Q: What surface does this nanobody cover on its target, a helix-turn-helix protein from Sphingobacteriaceae?

The target sequence is: MTNATGLKIKAIAANIRNKREKKNYTQEYLAYKLSISQNAYSKIELGYTKITLERLFQIAEILEVDAVSLINSD

The starting nanobody is: QVQLQESGGGLVQAGGSLRLSCAASGSISSSGAMGWYRQAPGKQRELVAAIIGRRIPVYANSVKGRFTISRDNAANTVYLQMNSLKPEDTAVYYCNVIDQPRPSRYYTYWGQGTQVTVSS

Computed backbone of the complex, before any changes:
């Protein structure tokens, strides 16, 4: 349910991209770990698709970050 | 191992209110999320509301403004106050806990479910 706050969706997507780039992981690697296509993953990082709560924690696990750090609480 | 116990469901007329409780037993880290999903007959389970990281509430569009989620951190208990209930809210409501004891690992726990029936 994150699409109800469209602004947060874009912020979450940007945080995911930042954390992925800091790990030097490719979008293809994230897509592989999530069992989705690279195109589907790219849409997540562009803020074009909703992220379920479970998907958020899956991404946090892959990136080895606290899930809250992917969410802008401000 | 975390065990979840839901309570507070039941039958209510449209426009009425119910308050669900979910008490978690066992050790839960301060990270993760606690919340509620629901599943109506013939439908997929959907998120209703959750609190992420003890303080960040999220809501499904269909319940925003009518439902309020809250958490008693000392009691490891999450509450869902459901106001202005509609027949469309009829479903089994499941408590869900996602525990993230460290960044590289999360665990998911589900309650048994409690029936909420809203009559017209």
């Amino acid at each position: 349910m994150t699409n109800a706050t469209g602004l947060k969706i874009k912020a979450i997507a940007a945080n995911i991209r930042n954390k992925r780039e800091k790990k030097n992981y490719t979008q293809e690697y994230l897509a592989y770990k999530l069992s989705i296509s690279q195109n589907a993953y790219s849409k997540i990082e562009l803020g074009y698709t909703k992220i379920t709560l479970e998907r958020l924690f899956q991404i946090a696990e892959i990136l080895e970050v606290d899930a809250v750090s992917l969410i802008n609480s401000d | 191992q975390v065990q979840l116990q839901e309570s507070g469901g039941g039958l209510v007329q449209a426009g009425g209110s119910l308050r669900l409780s979910c008490a978690a037993s066992g050790s839960i880290s301060s990270s993760g999320a606690m919340g509620w999903y629901r599943q109506a007959p013939g439908k997929q389970r959907e998120l209703v509301a959750a609190i992420i990281g003890r303080r960040i509430p999220v809501y499904a569009n269909s319940v925003k403004g009518r439902f309020t989620i809250s958490r008693d951190n000392a009691a490891n208990t999450v509450y869902l106050q459901m106001n202005s209930l509609k027949p469309e809210d009829t479903a089994v409501y499941y408590c869900n806990v996602i525990d993230q004891p460290r960044p590289s690992r999360y665990y998911t726990y589900w309650g048994q479910g409690t029936q909420v029936t809203v009559s017209s």

A: It covers a hydrophobic helical patch formed by target Leu53, Phe57 and Ile71, edged by acidic Glu61, Glu64 and Asp66. All structures and outcomes here are computed, and none is measured. Numbering is sequential along each chain, without an antibody scheme, and each trial is compared with the baseline, the best design so far.

Q: What about swapping binder isoleucine 52 to arginine and tyrosine 106 to leucine?

A: Ile52 in CDR2 rests against target Leu53 and Ile71, and Tyr106 in CDR3 against target Phe57, Gln58 and Glu61. Computed binding falls sharply, with no reliable pose. Burying a charge and losing a ring may both hurt.

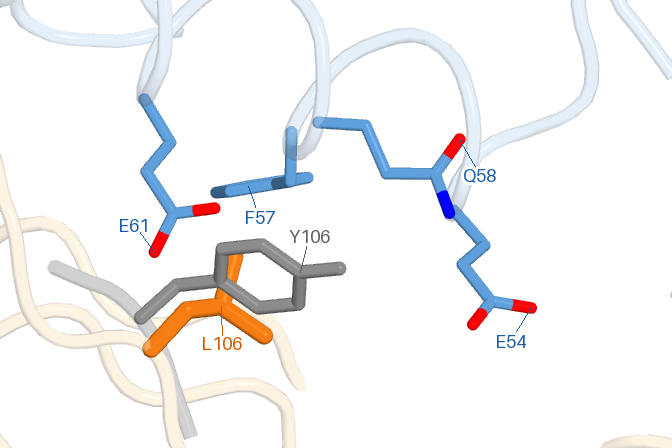
Tyrosine 106 to leucine is overlaid on the baseline pose, old side chain gray and new orange, with target residues including Phe57 and Glu61 blue. Only one of the repeated predictions is pictured each time, with dashes for its possible hydrogen bonds; the text goes by what most predictions agree on, which may be fewer bonds.

Q: And alanine 50 to valine, isoleucine 52 to tryptophan, valine 58 to phenylalanine and glutamine 100 to methionine?

A: Near Ile52, binder Ala50 grazes target Leu53, while Val58 has no lasting contact. Gln100 in CDR3 touches target Phe57 and hydrogen-bonds to the backbone of Val65 and Ala67. Computed binding goes far down, and placement is uncertain. Methionine cannot replace those bonds, and the larger residues may crowd the interface.

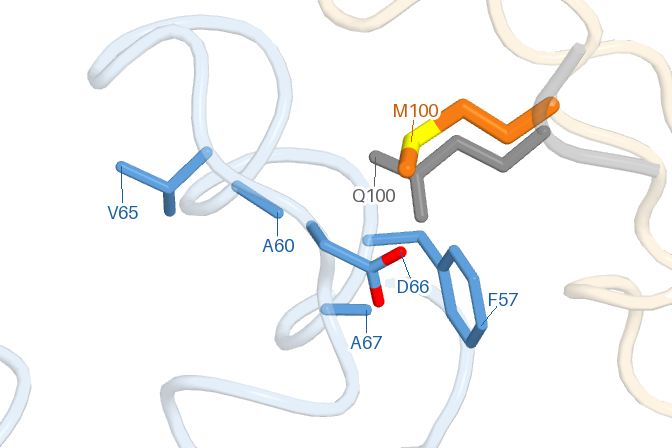
Glutamine 100 to methionine is overlaid near target Phe57, Val65 and Ala67.

Q: Serine 31 to isoleucine, with proline 57 to isoleucine?

A: Ser31 in CDR1 hydrogen-bonds to target Asp66; Pro57 in CDR2 has no regular partner. Computed binding goes down, without a dependable pose, perhaps through losing the hydroxyl.

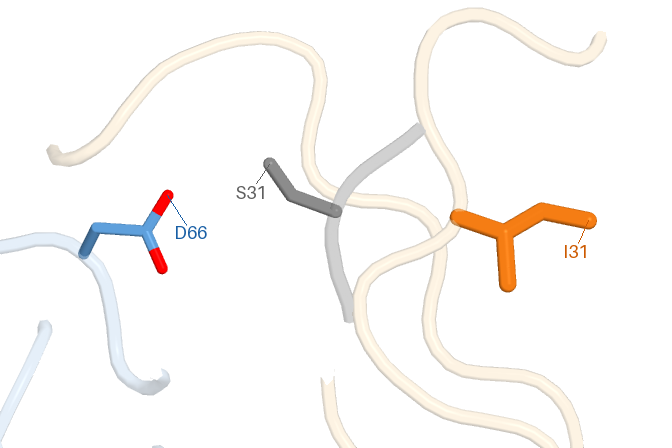
Serine 31 to isoleucine is overlaid beside target Asp66.

Q: What of serine 31 to leucine, alanine 33 to asparagine, arginine 55 to tyrosine and arginine 105 to threonine?

A: Besides Ser31's bond, this involves Ala33's packing against target Phe57 and Arg105's salt bridge to target Glu61. Binder Arg55 is unengaged. The drop in computed binding is large and the pose unresolved. A polar amide beside the target's ring may contribute.

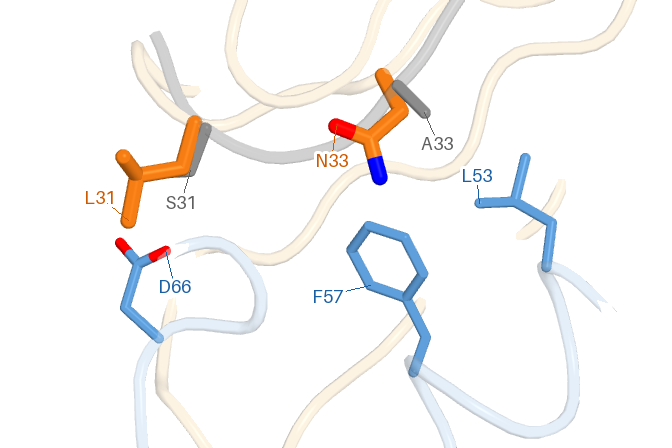
Alanine 33 to asparagine and serine 31 to leucine are overlaid near target Phe57 and Asp66.

Q: Glutamine 100 to phenylalanine, serine 104 to asparagine, arginine 105 to lysine and tyrosine 106 to glutamate?

A: These CDR3 residues cover target Phe57 and the acidic edge, with binder Ser104 against target Glu64. Computed binding plunges, and no clear pose emerges. Lost backbone bonds and repulsion between acids are plausible causes.

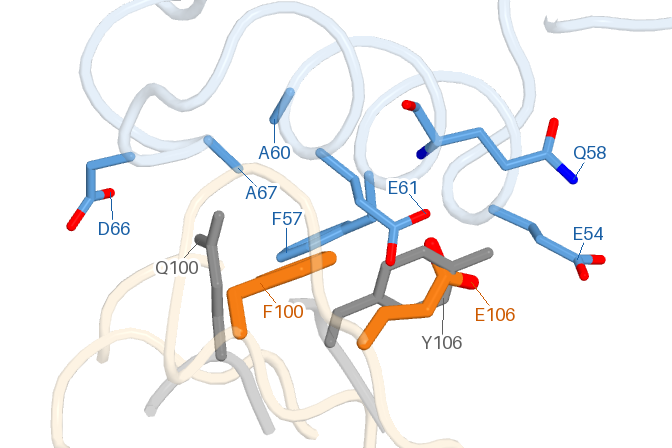
Glutamine 100 to phenylalanine and tyrosine 106 to glutamate are overlaid near target Phe57 and Glu61.

Q: How about isoleucine 52 to leucine, glutamine 100 to tyrosine, serine 104 to tyrosine and tyrosine 106 to lysine?

A: The originals span the site from target Leu53 to Glu64. Computed binding goes down steeply. With no trustworthy pose, losing the glutamine's bonds and Tyr106's packing is only a likely explanation.

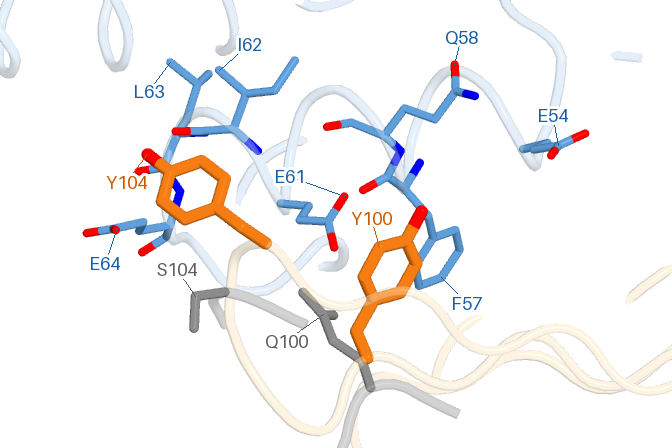
Glutamine 100 to tyrosine and serine 104 to tyrosine are overlaid near target Phe57 and Glu64.

Q: Glycine 32 to arginine, alanine 50 to leucine, isoleucine 98 to methionine and tyrosine 106 to phenylalanine?

A: Gly32 brushes target Phe57, Ala50 brushes target Leu53, and binder Ile98 packs against both, while Tyr106 also covers that ring. Computed binding drops heavily, leaving the pose in doubt. The longer side chains may lack room.

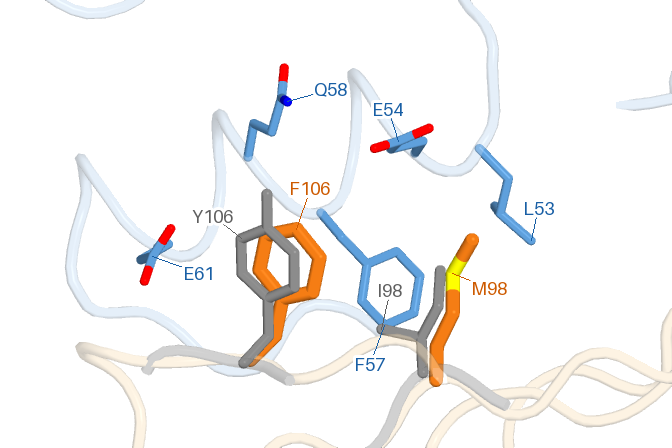
Tyrosine 106 to phenylalanine and isoleucine 98 to methionine appear with target Leu53 and Phe57.

Q: Glycine 32 to tryptophan with glutamine 100 to arginine?

A: Both sit by target Phe57, the glutamine also holding the target backbone. Computed binding goes far down, with no settled pose. Crowding or lost hydrogen bonds could account for it.

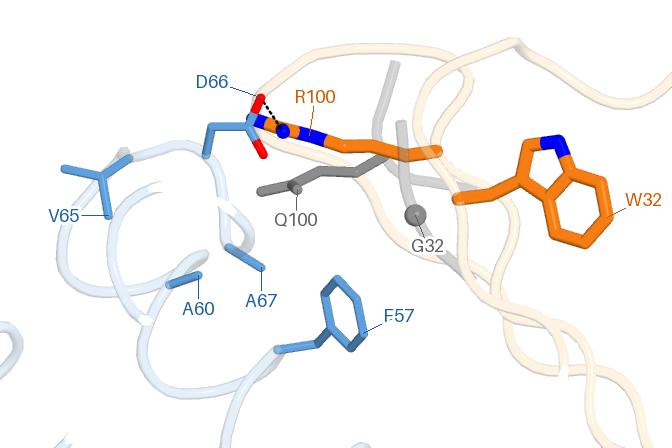
Glutamine 100 to arginine and glycine 32 to tryptophan appear with target Phe57, Val65 and Ala67.

Q: What does alanine 33 to valine do alone?

A: This CDR1 methyl group meets target Phe57. Computed binding is essentially unchanged. Valine keeps the contact, so a little extra bulk seems tolerable, but the swap is not kept.

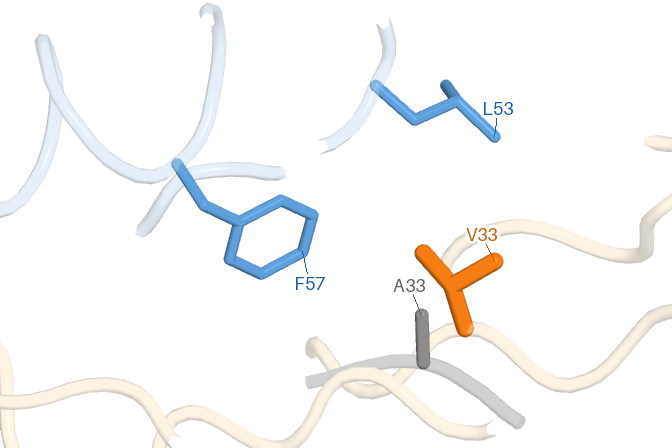
Alanine 33 to valine is shown beside target Leu53 and Phe57.

Q: Isoleucine 52 to valine, plus serine 104 to histidine?

A: The isoleucine touches target Leu53 and Ile71, the serine Glu64. Computed binding declines. Val52 keeps its partners and adds target Phe57, but His104 only skims target Glu61, so losing the Glu64 contact may be the cost.

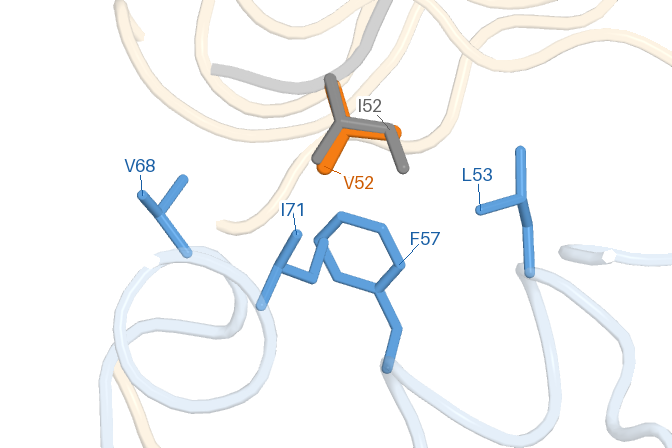
Isoleucine 52 to valine is shown among target Leu53, Phe57 and Ile71.

Q: Serine 31 to isoleucine with tyrosine 106 to phenylalanine?

A: The serine bonds to target Asp66, and the tyrosine lies across Phe57, Gln58 and Glu61. Computed binding goes down. Binder Phe106 keeps that packing, but Ile31 loses contact, the pose shifts and Gln100 loses both backbone bonds. New contacts with target Leu53 apparently fail to compensate.

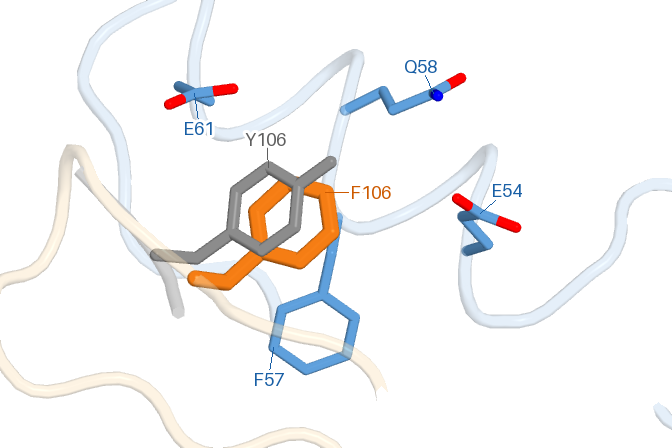
Tyrosine 106 to phenylalanine appears with target Phe57, Gln58 and Glu61.

Q: And proline 57 to tryptophan?

A: The proline makes no consistent contact. Computed binding goes up, and this becomes the baseline. Binder Trp57 nestles against target Ile12, Ile51, Leu53, Leu56 and Ile71, while binder Ile52 gains target Phe57. The broad indole probably buries hydrophobic surface that proline leaves uncovered.

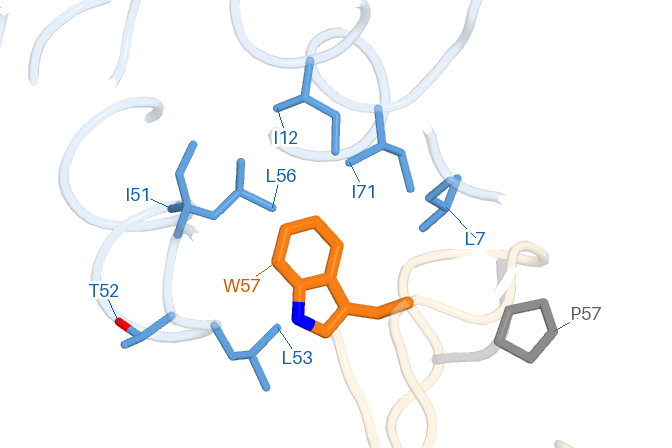
Proline 57 to tryptophan appears among target Ile12, Ile51, Leu53, Leu56 and Ile71, with the old binder overlaid on the new pose.

Q: Glutamine 100 to serine?

A: In this baseline, the glutamine touches target Phe57 and Asp66 and bonds to the Val65 and Ala67 backbone. Computed binding falls a long way. Serine retains only the Phe57 contact, presumably being too short for those bonds. This trial isolates the glutamine's importance.

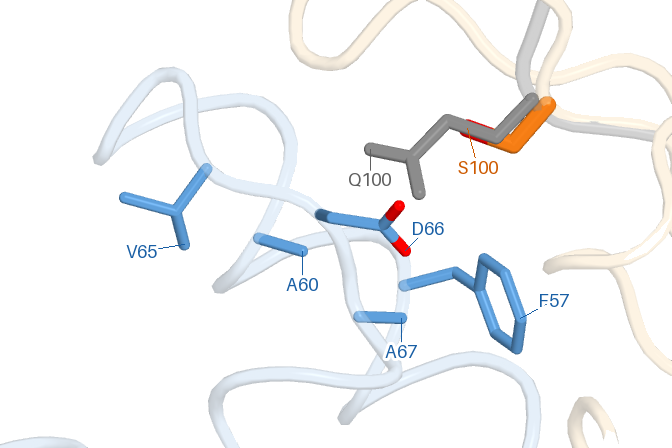
Glutamine 100 to serine is shown with target Phe57, Val65 and Ala67.

Q: Isoleucine 52 to valine, with threonine 108 to asparagine?

A: Ile52 now contacts target Leu53, Phe57, Val68 and Ile71; Thr108 in CDR3 has no stable partner. Computed binding rises, and both swaps are kept. Val52 meets target Leu56 and Ile71, and binder Asn108 hydrogen-bonds to target Glu54. That bond may supply the gain, though neither swap is tested alone.

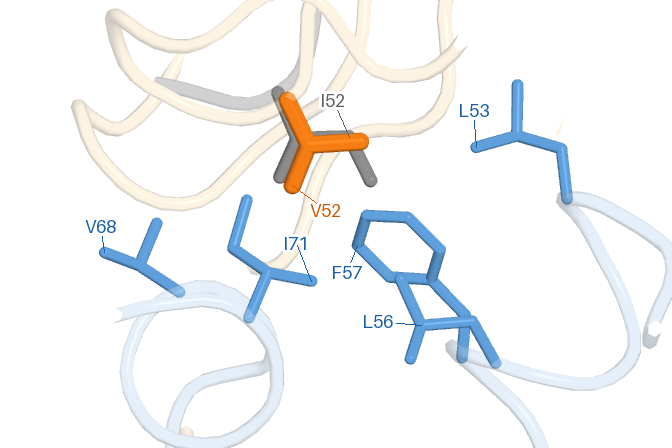
Isoleucine 52 to valine appears with target Leu53, Leu56 and Ile71.

Q: Serine 31 to lysine and arginine 55 to serine?

A: Here Ser31 touches target Asp66, and Arg55 in CDR2 bonds to the backbone of target Ile71. Computed binding goes down. Lys31 forms a salt bridge with that aspartate, but binder Ser55 disengages and Trp57 loses target Ile12. The losses seem to outweigh the charge pair.

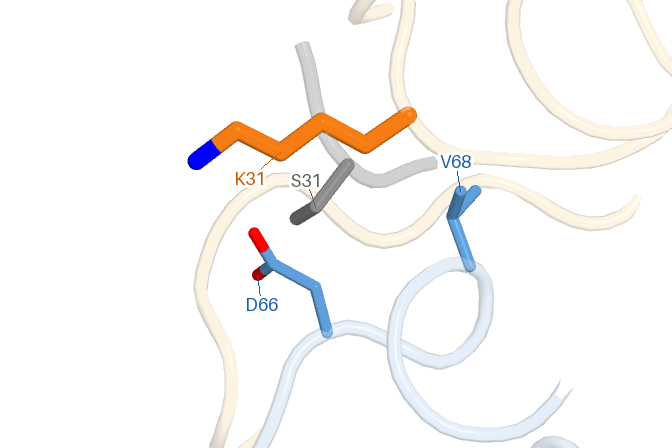
Serine 31 to lysine is shown beside target Asp66 and Val68.

Q: What about glycine 32 to serine, valine 58 to aspartate, serine 104 to threonine and arginine 105 to histidine?

A: Binder Val58 lacks a steady partner, and the others only graze target Phe57, Glu61 or Glu64. Up goes computed binding, and all four join the baseline. Asp58 forms a salt bridge with target Lys50, and Thr104 rests on target Glu64, while binder Ser32 and His105 stay marginal. The bridge and added packing may share the credit.

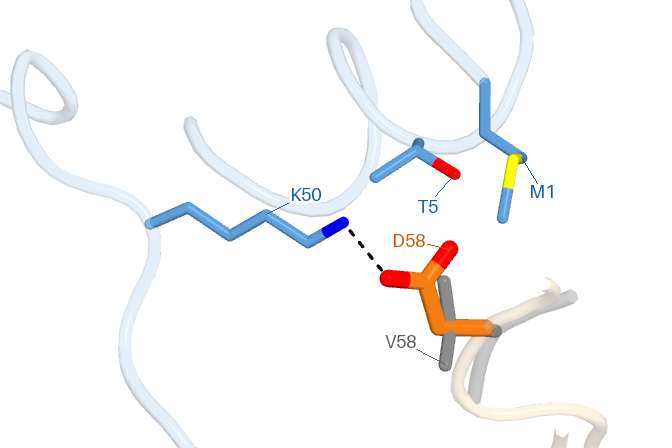
Valine 58 to aspartate appears with target Met1, Thr5 and Lys50.

Q: Tryptophan 57 to phenylalanine?

A: The tryptophan covers the target's hydrophobic cluster around Leu56. Computed binding holds about level, and the baseline stays. Phenylalanine reaches target Ile12, Thr52, Leu53 and Leu56, and binder Val52 gains packing, suggesting that a smaller aromatic ring can serve.

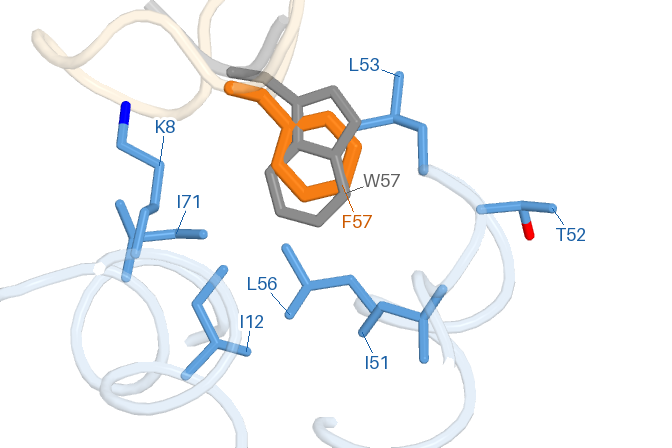
Tryptophan 57 to phenylalanine is shown among target Ile12, Leu53 and Leu56.

Q: Alanine 33 to phenylalanine, arginine 55 to phenylalanine, tyrosine 59 to histidine and asparagine 96 to serine?

A: Ala33 now meets target Leu53 and Phe57; the arginine touches target Ile71 and bonds to Asn72. The tyrosine and asparagine skim target Met1 and Leu53, respectively. Computed binding drops sharply. Phe33 reaches additional hydrophobic residues, but the pose moves, binder Val52 loses its packing and Ile56 loses a backbone bond to target Lys8. The ring at 33 may wedge the partners apart.

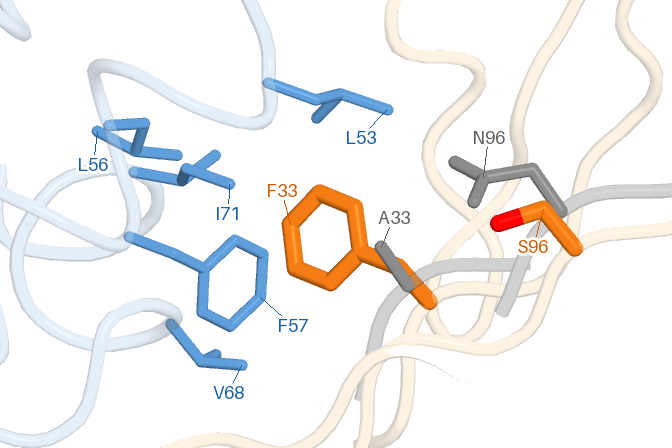
Alanine 33 to phenylalanine and asparagine 96 to serine appear with target Leu53, Phe57 and Ile71.

Q: Alanine 33 to leucine by itself?

A: The alanine sits against target Leu53 and Phe57. Computed binding goes far down. Leucine keeps both contacts, but binder Val52 loses target Leu56 and binder Ile98 loses target Leu53. With valine tolerated in an earlier baseline, this suggests a size limit.

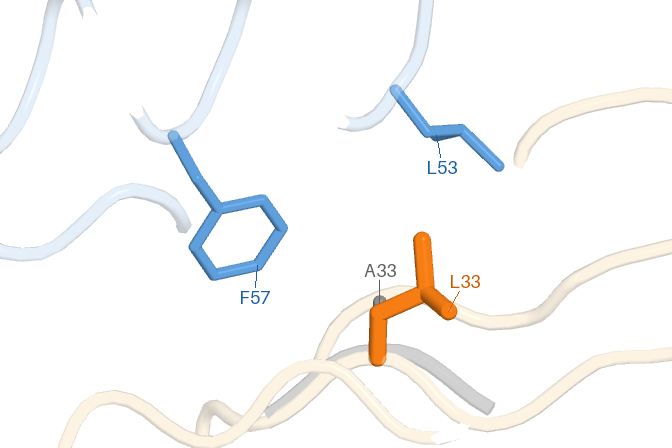
Alanine 33 to leucine is shown against target Leu53 and Phe57.

Q: Which design comes out best overall?

A: The one carrying Ser32, Val52, Trp57, Asp58, Thr104, His105 and Asn108. Its computed binding is far above the start's, and its interface is confidently predicted.

Its sequence is: QVQLQESGGGLVQAGGSLRLSCAASGSISSSSAMGWYRQAPGKQRELVAAIVGRRIWDYANSVKGRFTISRDNAANTVYLQMNSLKPEDTAVYYCNVIDQPRPTHYYNYWGQGTQVTVSS

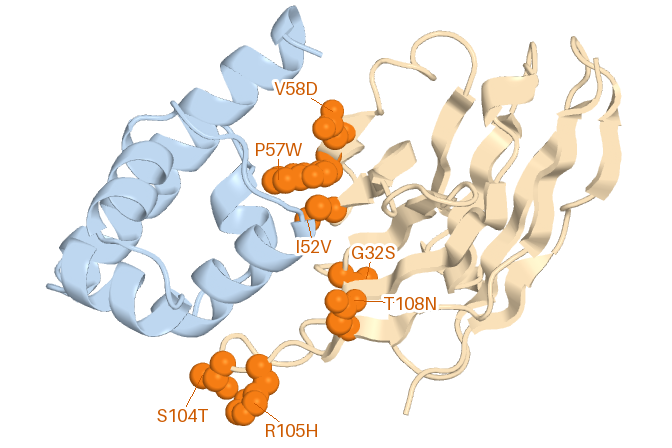
The final complex shows the target in pale blue and the binder in pale orange, with side chains changed from the start as orange spheres.

Q: So what does this target want from a binder?

A: The predictions favor an aromatic ring at binder position 57, covering target Ile12, Leu53 and Leu56, and glutamine at 100, reaching the backbone of target Val65 and Ala67. Position 33 should stay small, apparently letting aliphatic residues at 52 and 98 settle onto the hydrophobic patch.

Less certainly, since the swaps come in groups, they favor tyrosine at 106 over target Phe57 and polar partners around the rim: aspartate at 58 for target Lys50, asparagine at 108 for target Glu54 and arginine at 55 for target Asn72. They disfavor leucine or larger at 33, replacing Gln100, and combinations that remove Ser31 or put great bulk or charge at 32 or 52.